# Side-chain replacements in a minibinder against S-adenosylmethionine decarboxylase

The target is the S-adenosylmethionine decarboxylase proenzyme from the Patescibacteria group, the precursor of an enzyme of polyamine synthesis. The site consists mostly of loops, one at the N-terminus and another leading into a helix, with neighbouring strands alongside.

Target sequence: MTNFPFFQHYVAKLIFTKEVEINEKLTDQIANSLIKNLRLNVVKQGKHQFTNNGLTKFWILSQSHLVIHSWPENNALHVDLMTCSPIVITSKIIKDCLSIFPINDISVTKLKY

Starting binder, 92 residues: LSPQQQRELRFLRRQVDTLDAQVARVIAEDWDDDEDVLELLDIMDEIYDHNKDKGLSKEVMDKLISLIDRLEDWAEKKFGKDFGKHRKRRHR

Computed backbone of the complex, before any changes:
Amino acid sequence: MTNFPFFQHYVAKLIFTKEVEINEKLTDQIANSLIKNLRLNVVKQGKHQFTNNGLTKFWILSQSHLVIHSWPENNALHVDLMTCSPIVITSKIIKDCLSIFPINDISVTKLKY
Amino acid sequence: LSPQQQRELRFLRRQVDTLDAQVARVIAEDWDDDEDVLELLDIMDEIYDHNKDKGLSKEVMDKLISLIDRLEDWAEKKFGKDFGKHRKRRHR
């Protein structure tokens, strides 16, 4: 247990103002803000476009992942970030990274396990 | 130290360096939300607990303790004596 890597795992729900189009461009902008500000390194990325449920994109990071799901009908993105970076992250830091976007409601939860 | 322990020590040093900057920022920006300060302290506690029995470096662990103490002392002055009352100071 104590030899298990120290990792940080956050999930977030982002509800945007109604005039915002939930699309791949927005998804990329959200991801890039987190990647840049948290100094994460992208190794690989991919996506799947659903007919009725929007888009899922993922980034494989060095010893980490970032996954974003879109729900355009709810003006929403869901973010799943897990990292083994020594850069210490808090819910506030994640919210600050995203403060430039027109988000109406943001909920960030650190997973403890 | 073994090679694995040396890697773990480098990781811990980077964590503590990041925290040093973050604690300085909390104080300099005069953060006004006690729950944000508690979240940071809780993560600092997690880092301490993760490493306390590994024998990696007394110097680095002492620095982590000093950062925790510095932030706690500042927060108690700013938010009042009941700040963090459910936290134990286990590393005096």

The binder's first helix lies along target Cys84 to Val88. Its second helix meets target Thr90, Ser91, Lys92, Lys110 and the N-terminal loop around Phe6. All structures and binding effects here are computed predictions, with no laboratory measurement behind them. Each variant is made from the best design so far, called the reference, and compared with it. Replaced residues always belong to the binder.

1. Glu39 to Thr and Leu40 to Gln alter the second helix. Glu39 hydrogen-bonds to the backbone and side chain of target Ser91, while Leu40 only grazes target Val88 and Thr90. Predicted affinity decreases. The binder adopts a different pose, with Thr39 against target Val88 and Gln40 bonding to the backbone of target Pro86 and Val88. These contacts apparently do not make up for leaving Ser91, though either replacement could be responsible.

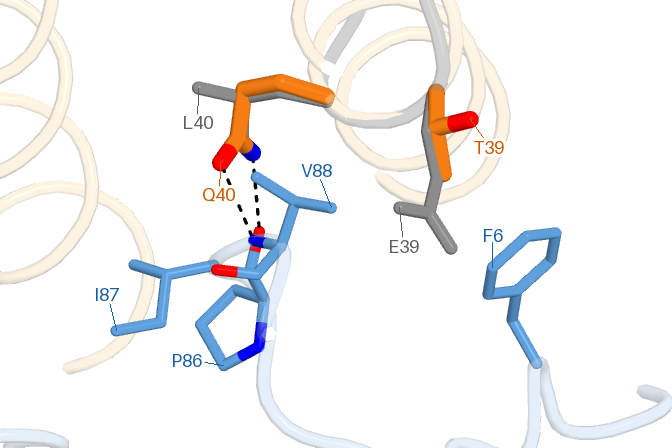
Glu39 to Thr and Leu40 to Gln near target Pro86, Ile87 and Val88, with the old binder laid onto the new pose, old side chains gray, new ones orange and target residues blue. In every panel, a dashed line is a polar contact in that particular model; only those that persist from model to model count as bonds in the text.

2. Gln22 to Trp is paired with Glu39 to Asn. Gln22, in the first helix, hydrogen-bonds to the backbone of target Val88, and Glu39 holds target Ser91. Predicted affinity decreases sharply. Trp22 rests on target Ile93, Asn39 finds no lasting partner, and binder Lys54 loses its bond to target Thr2. Asparagine is probably too short to reach Ser91, although the bulky tryptophan may contribute.

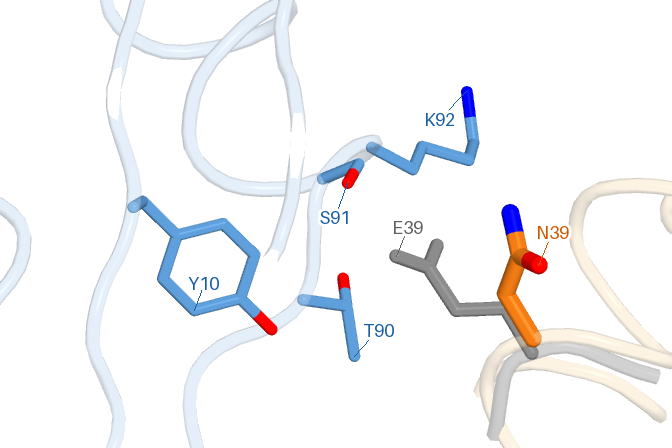
Glu39 to Asn beside target Thr90, Ser91 and Lys92.

3. Thr18 to Ser removes a methyl group from a first-helix residue lying against target Ile87. Predicted affinity increases, and this variant becomes the reference. Ser18 sits against target Val88 and hydrogen-bonds to its backbone, suggesting that an unbranched side chain places its hydroxyl more easily. Elsewhere, binder Asp42 gains a salt bridge to target Lys112, while binder Lys54 releases target Thr2.

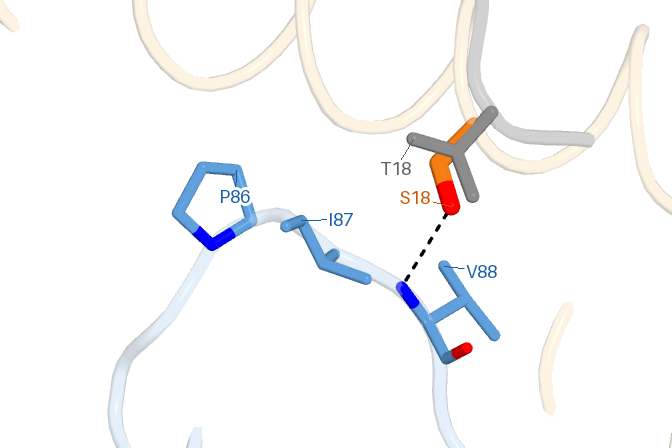
Thr18 to Ser with target Pro86, Ile87 and Val88.

4. Gln15 to Ile changes a first-helix residue resting on target Pro86. The result is a decrease in predicted affinity. Ile15 still touches the proline, but binder Phe11 loses contact with target Cys84, binder Ser18 loses its packing against target Val88, and the bridge to target Lys112 opens. Branching near the backbone may disturb how the helix sits.

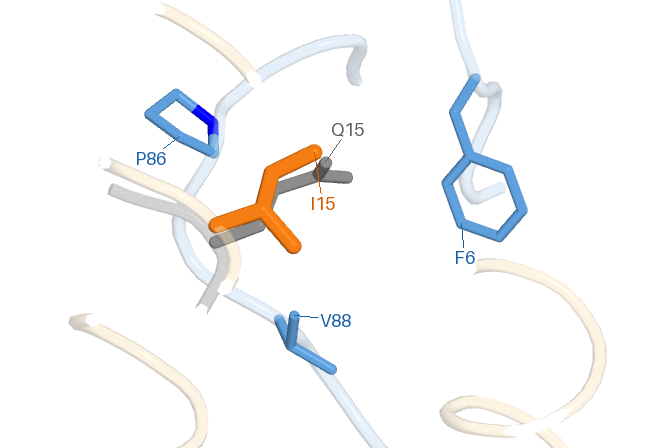
Gln15 to Ile with target Phe6, Pro86 and Val88.

5. Glu8 to Thr and Phe11 to Lys lie early in the first helix. Glu8 brushes target Asn3, and Phe11 covers target Cys84, Ser85 and Pro86. Predicted affinity is about the same, so the reference stands. Thr8 has no stable contact, while Lys11 hydrogen-bonds to the Cys84 backbone, perhaps compensating for the lost ring.

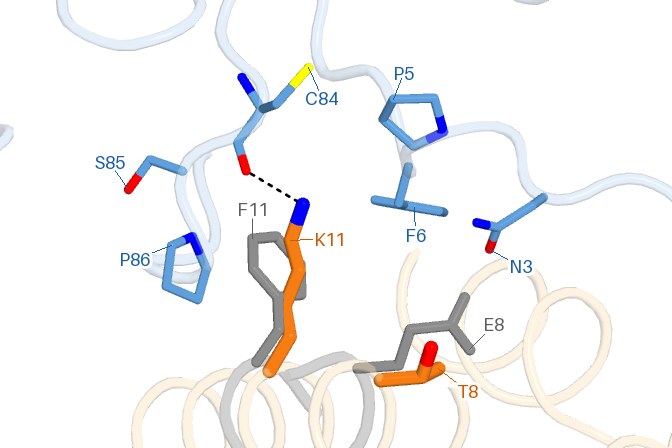
Glu8 to Thr and Phe11 to Lys near target Asn3, Cys84, Ser85 and Pro86.

6. Glu39 to Arg reverses the charge of the residue bonded to target Ser91. Predicted affinity decreases. Arg39 makes only glancing contact with the serine, and the hydrogen bonds are gone. A carboxylate can accept bonds from a backbone amide and a hydroxyl, whereas arginine's side chain is a donor, which likely explains the loss.

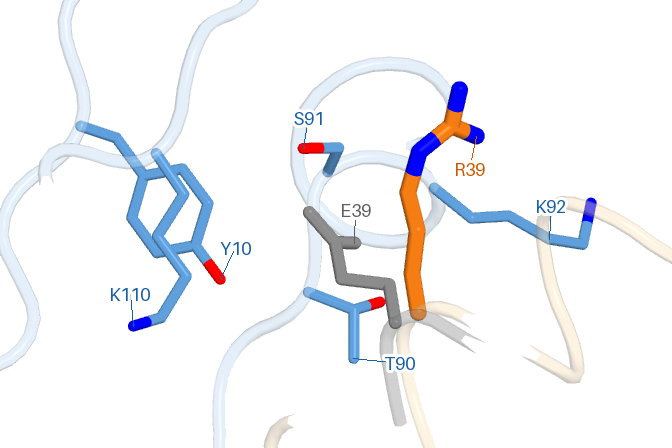
Glu39 to Arg near target Thr90, Ser91, Lys92 and Lys110.

7. Leu19 to Phe enlarges a first-helix side chain in contact with target Val88. There is little change in predicted affinity, and leucine stays. Phe19 keeps the same partner. Binder Gln22 trades its bond to Val88 for contact with target Ile93, and binder Phe11 and Ser18 lose some packing. The ring seems to redistribute contacts without net benefit.

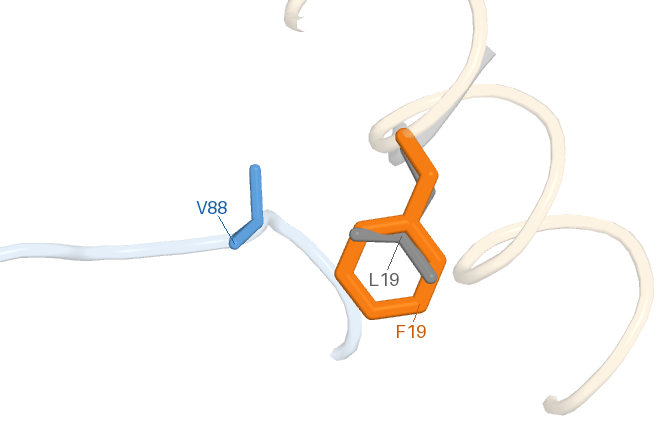
Leu19 to Phe beside target Val88.

8. Gln15 to Tyr comes with Ile47 to Met. Gln15 touches target Pro86, and Ile47, in the second helix, touches target Phe6. Predicted affinity increases, and both replacements enter the reference. Tyr15 spreads across target Phe6, Gln8, Pro86 and Val88 and hydrogen-bonds to Gln8, while Met47 stays on Phe6. Binder Phe11 also reaches Phe6 and binder Lys54 regains target Thr2, though binder Gln22 loses its backbone bond. The tyrosine's bridging of both loops is a plausible cause, but cannot be separated from the methionine's effect.

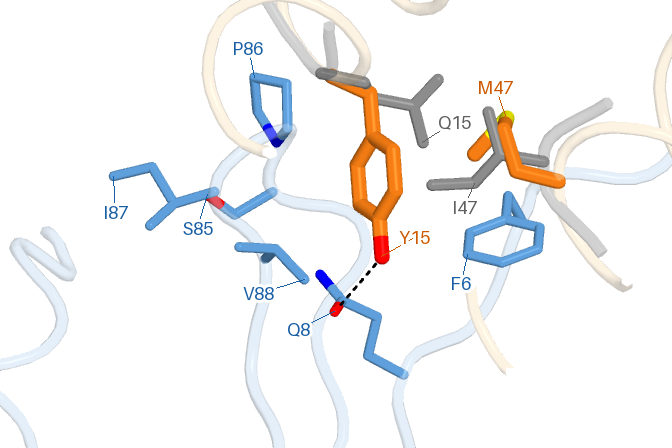
Gln15 to Tyr and Ile47 to Met with target Phe6, Gln8, Pro86 and Val88.

9. Gln22 to Val replaces a residue that now only skims target Val88 and Ile93. Predicted affinity increases, and Val22 is carried forward. It packs against both, so a compact nonpolar group appears to suit this patch. The gain comes even though binder Tyr15 leaves target Gln8 and binder Glu29 approaches the like-charged target Asp96.

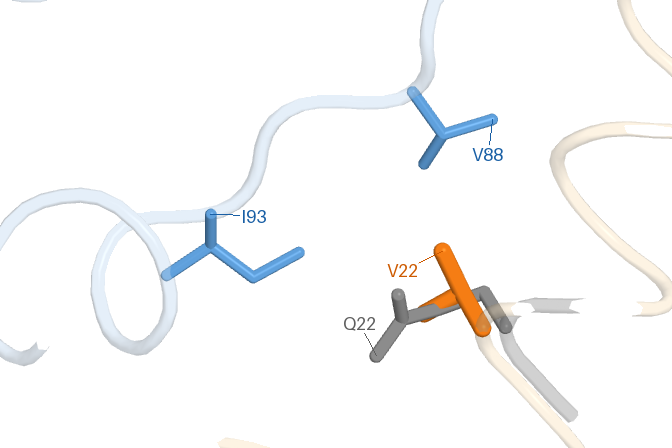
Gln22 to Val with target Val88 and Ile93.

10. Ser18 to Ile exchanges the hydroxyl bonded to the backbone of target Val88 for hydrocarbon. Predicted affinity decreases. Ile18 touches Val88 without the bond, binder Val22 comes off target Ile93, and the bridge to target Lys112 is lost. Both isoleucine and threonine fare worse than serine, which suggests little room for branching.

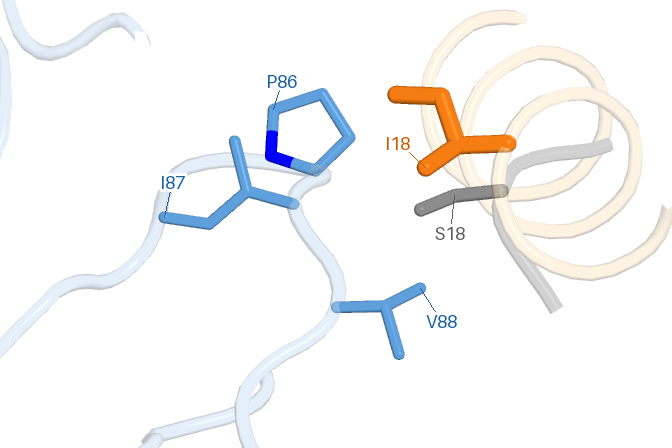
Ser18 to Ile beside target Pro86, Ile87 and Val88.

11. Arg14 to Leu removes a charge from a first-helix residue leaning on target Pro86. Predicted affinity holds roughly steady, and the reference keeps arginine. Leu14 makes the same contact, so the arginine probably contributes through packing more than through charge.

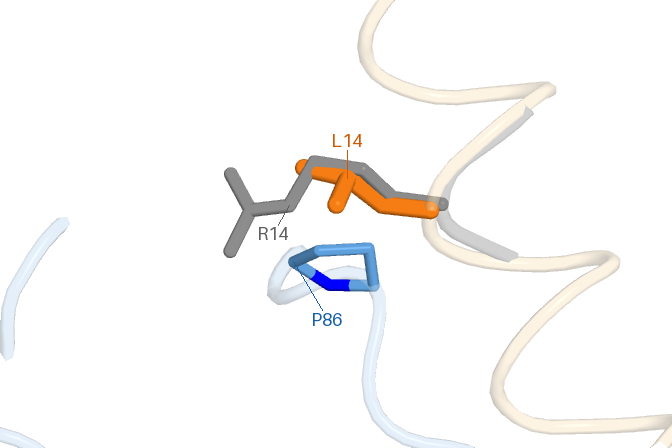
Arg14 to Leu beside target Pro86.

12. Phe11 to Trp and Tyr15 to Trp enlarge neighbouring rings that share target Phe6 and Pro86. Predicted affinity is essentially unchanged, and neither is kept. Trp11 touches target Gln63 and Pro86, while Trp15 retains the tyrosine's partners and adds target Gln8 and Ser85. Binder Ile43 slips off target Thr90. There seems to be room for larger rings but no net reward.

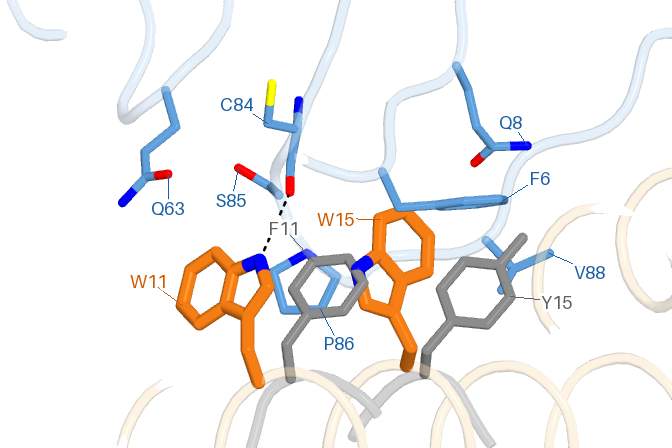
Phe11 to Trp and Tyr15 to Trp with target Phe6, Gln8, Gln63, Pro86 and Val88.

13. Ile43 to Val and Glu46 to Val shorten second-helix side chains. Ile43 lies against target Thr90 and Lys110, and Glu46 touches target Phe6 and forms a salt bridge with Lys110. Predicted affinity decreases. Val43 scarcely reaches the target, Val46 keeps only Phe6, and binder His50 loses its bond to the backbone of target Phe4. Lost packing, lost polar contacts or both could account for this.

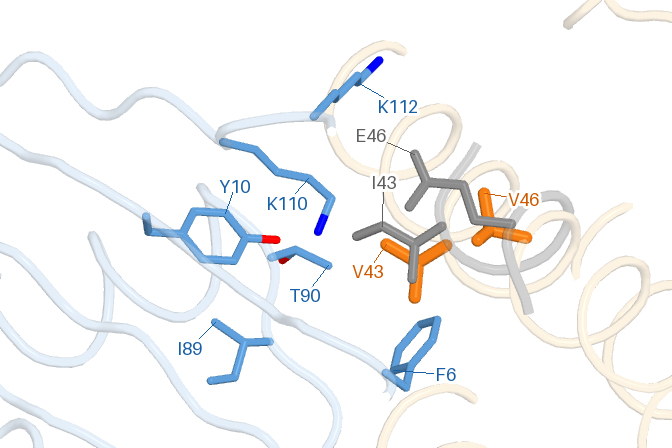
Ile43 to Val and Glu46 to Val near target Phe6, Ile89, Thr90 and Lys110.

14. Trp31 to Asp accompanies Glu46 to Trp. Trp31, in the loop between the helices, covers target Lys92 and Ile93, while Glu46 pairs with target Lys110. A large decrease in predicted affinity follows. Asp31 retains only Lys92, and Trp46 only target Phe6. Binder Leu40, Asp42 and His50 lose their respective interactions with target Thr90, Lys112 and Phe4. Removing one large ring or inserting the other may unsettle the second helix.

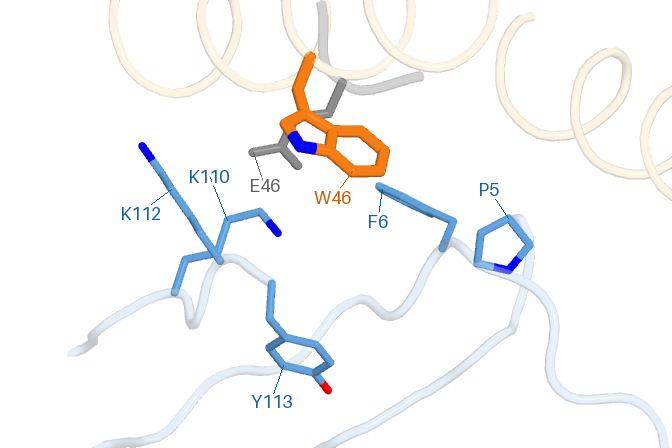
Glu46 to Trp near target Phe6, Lys110 and Lys112.

15. Leu19 to Ile is combined with His50 to Asn. Leu19 contacts target Val88, and His50, in the second helix, bonds to the backbone of target Phe4 and touches target Phe6. Predicted affinity stays about level, leaving the reference in place. Ile19 keeps Val88, Asn50 bonds to target Asn3, and binder Glu8 and Phe11 pick up Phe4. The salt bridge to target Lys110 disappears, and the gains and losses may cancel.

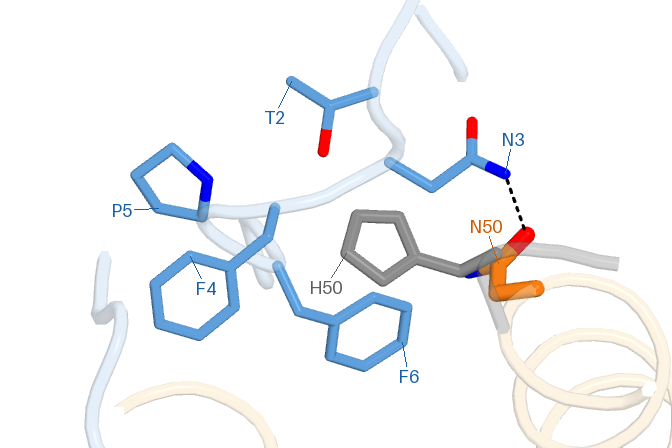
His50 to Asn with target Asn3, Phe4 and Phe6.

16. Phe11 to Arg and Glu29 to His both change the first helix. Phe11 lies on target Phe6, Ser85 and Pro86, and Glu29 sits near target Asp96. Predicted affinity decreases. Arg11 hydrogen-bonds to target Gln63 and the backbone of target Cys84, while His29 has no consistent partner. Lost ring packing may outweigh any relief of repulsion, but lysine at position 11 is tolerated in variant 5, so the cause remains uncertain.

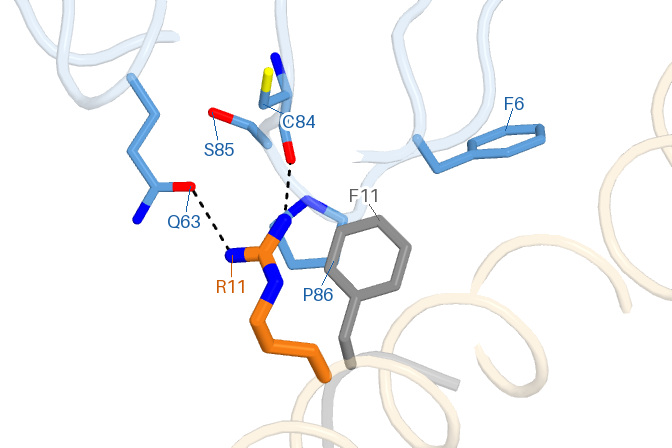
Phe11 to Arg near target Phe6, Gln63, Cys84 and Pro86.

17. Tyr15 to His puts a smaller ring where tyrosine spans target Phe6, Pro86 and Val88. Predicted affinity decreases. His15 reaches only Pro86, and binder Phe11 and Ser18 lose packing, although the serine gains a bond to the Pro86 backbone. This single replacement supports the idea that position 15 needs a ring large enough to join the loops.

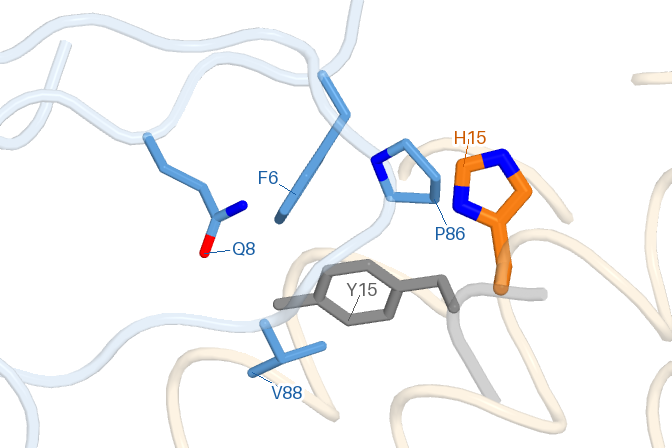
Tyr15 to His with target Phe6, Gln8, Pro86 and Val88.

18. Glu46 to Ile replaces the acid that touches target Phe6 and pairs with target Lys110. Predicted affinity hardly moves, and glutamate is retained. Ile46 stays on Phe6, while the salt bridge and binder His50's contacts with target Phe4 and Phe6 vanish. The bridge thus looks dispensable, which hints that shortening binder Ile43 matters in variant 13.

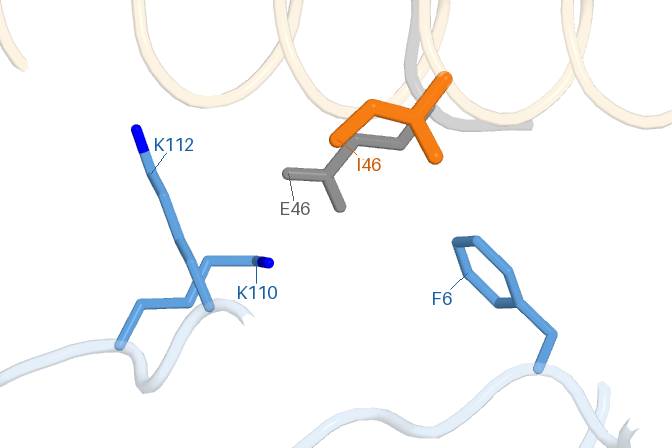
Glu46 to Ile beside target Phe6, Lys110 and Lys112.

19. Gln4 to Leu, in the first helix, joins Lys54 to Arg, in the loop after the second. The old residues lightly touch target Asn3 and Thr2, respectively. Predicted affinity remains much the same, and neither replacement is adopted. Leu4 still only brushes Asn3, while Arg54 hydrogen-bonds to it. A bond at this edge probably gains little over one to water.

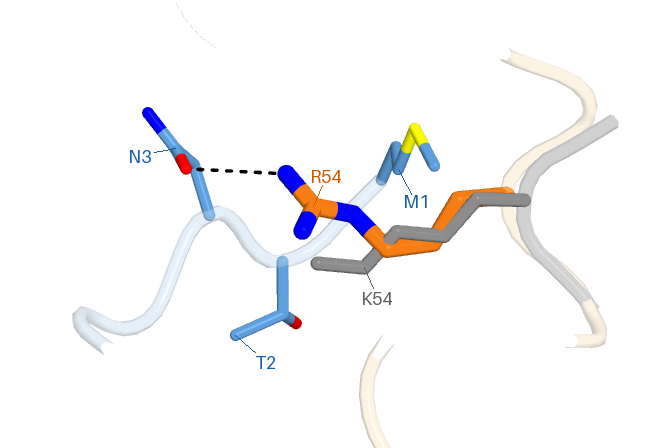
Lys54 to Arg near target Met1, Thr2 and Asn3.

The best design overall is variant 9, carrying Thr18 to Ser, Gln15 to Tyr, Ile47 to Met and Gln22 to Val. Its predicted affinity is far above that of the starting binder, and its interface is modelled with confidence.

Final sequence: LSPQQQRELRFLRRYVDSLDAVVARVIAEDWDDDEDVLELLDIMDEMYDHNKDKGLSKEVMDKLISLIDRLEDWAEKKFGKDFGKHRKRRHR

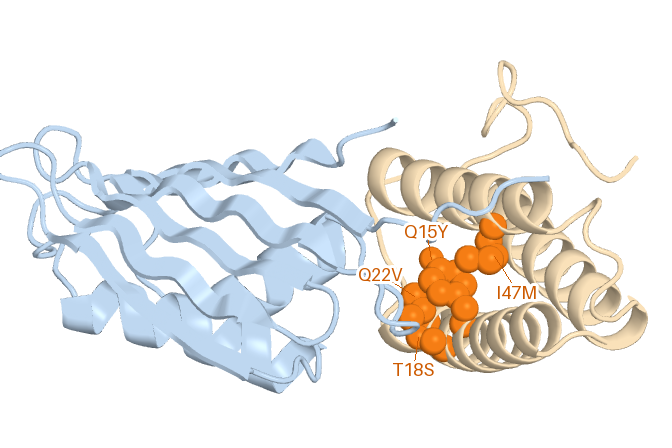
The whole final complex, with the target pale blue, the binder pale orange and side chains that differ from the start as orange spheres.

On the binder's first helix, the predictions favor a large aromatic at position 15 spanning target Phe6, Pro86 and Val88, a small hydroxyl at 18 for the Val88 backbone, and a compact nonpolar residue at 22 against target Val88 and Ile93. On the second, they favor glutamate at 39 to accept hydrogen bonds from target Ser91. Paired replacements give less direct support for keeping binder Phe11, Trp31, Ile43 and Met47. Binder positions 14, 19 and 46 accept some other side chains that preserve packing, and new hydrogen bonds to the target's N-terminal tip bring no evident gain. The choices to avoid, by these predictions, are isoleucine or a small ring at 15, branching at 18, a short or positive residue at 39, valines at both 43 and 46, and aspartate at 31 together with tryptophan at 46.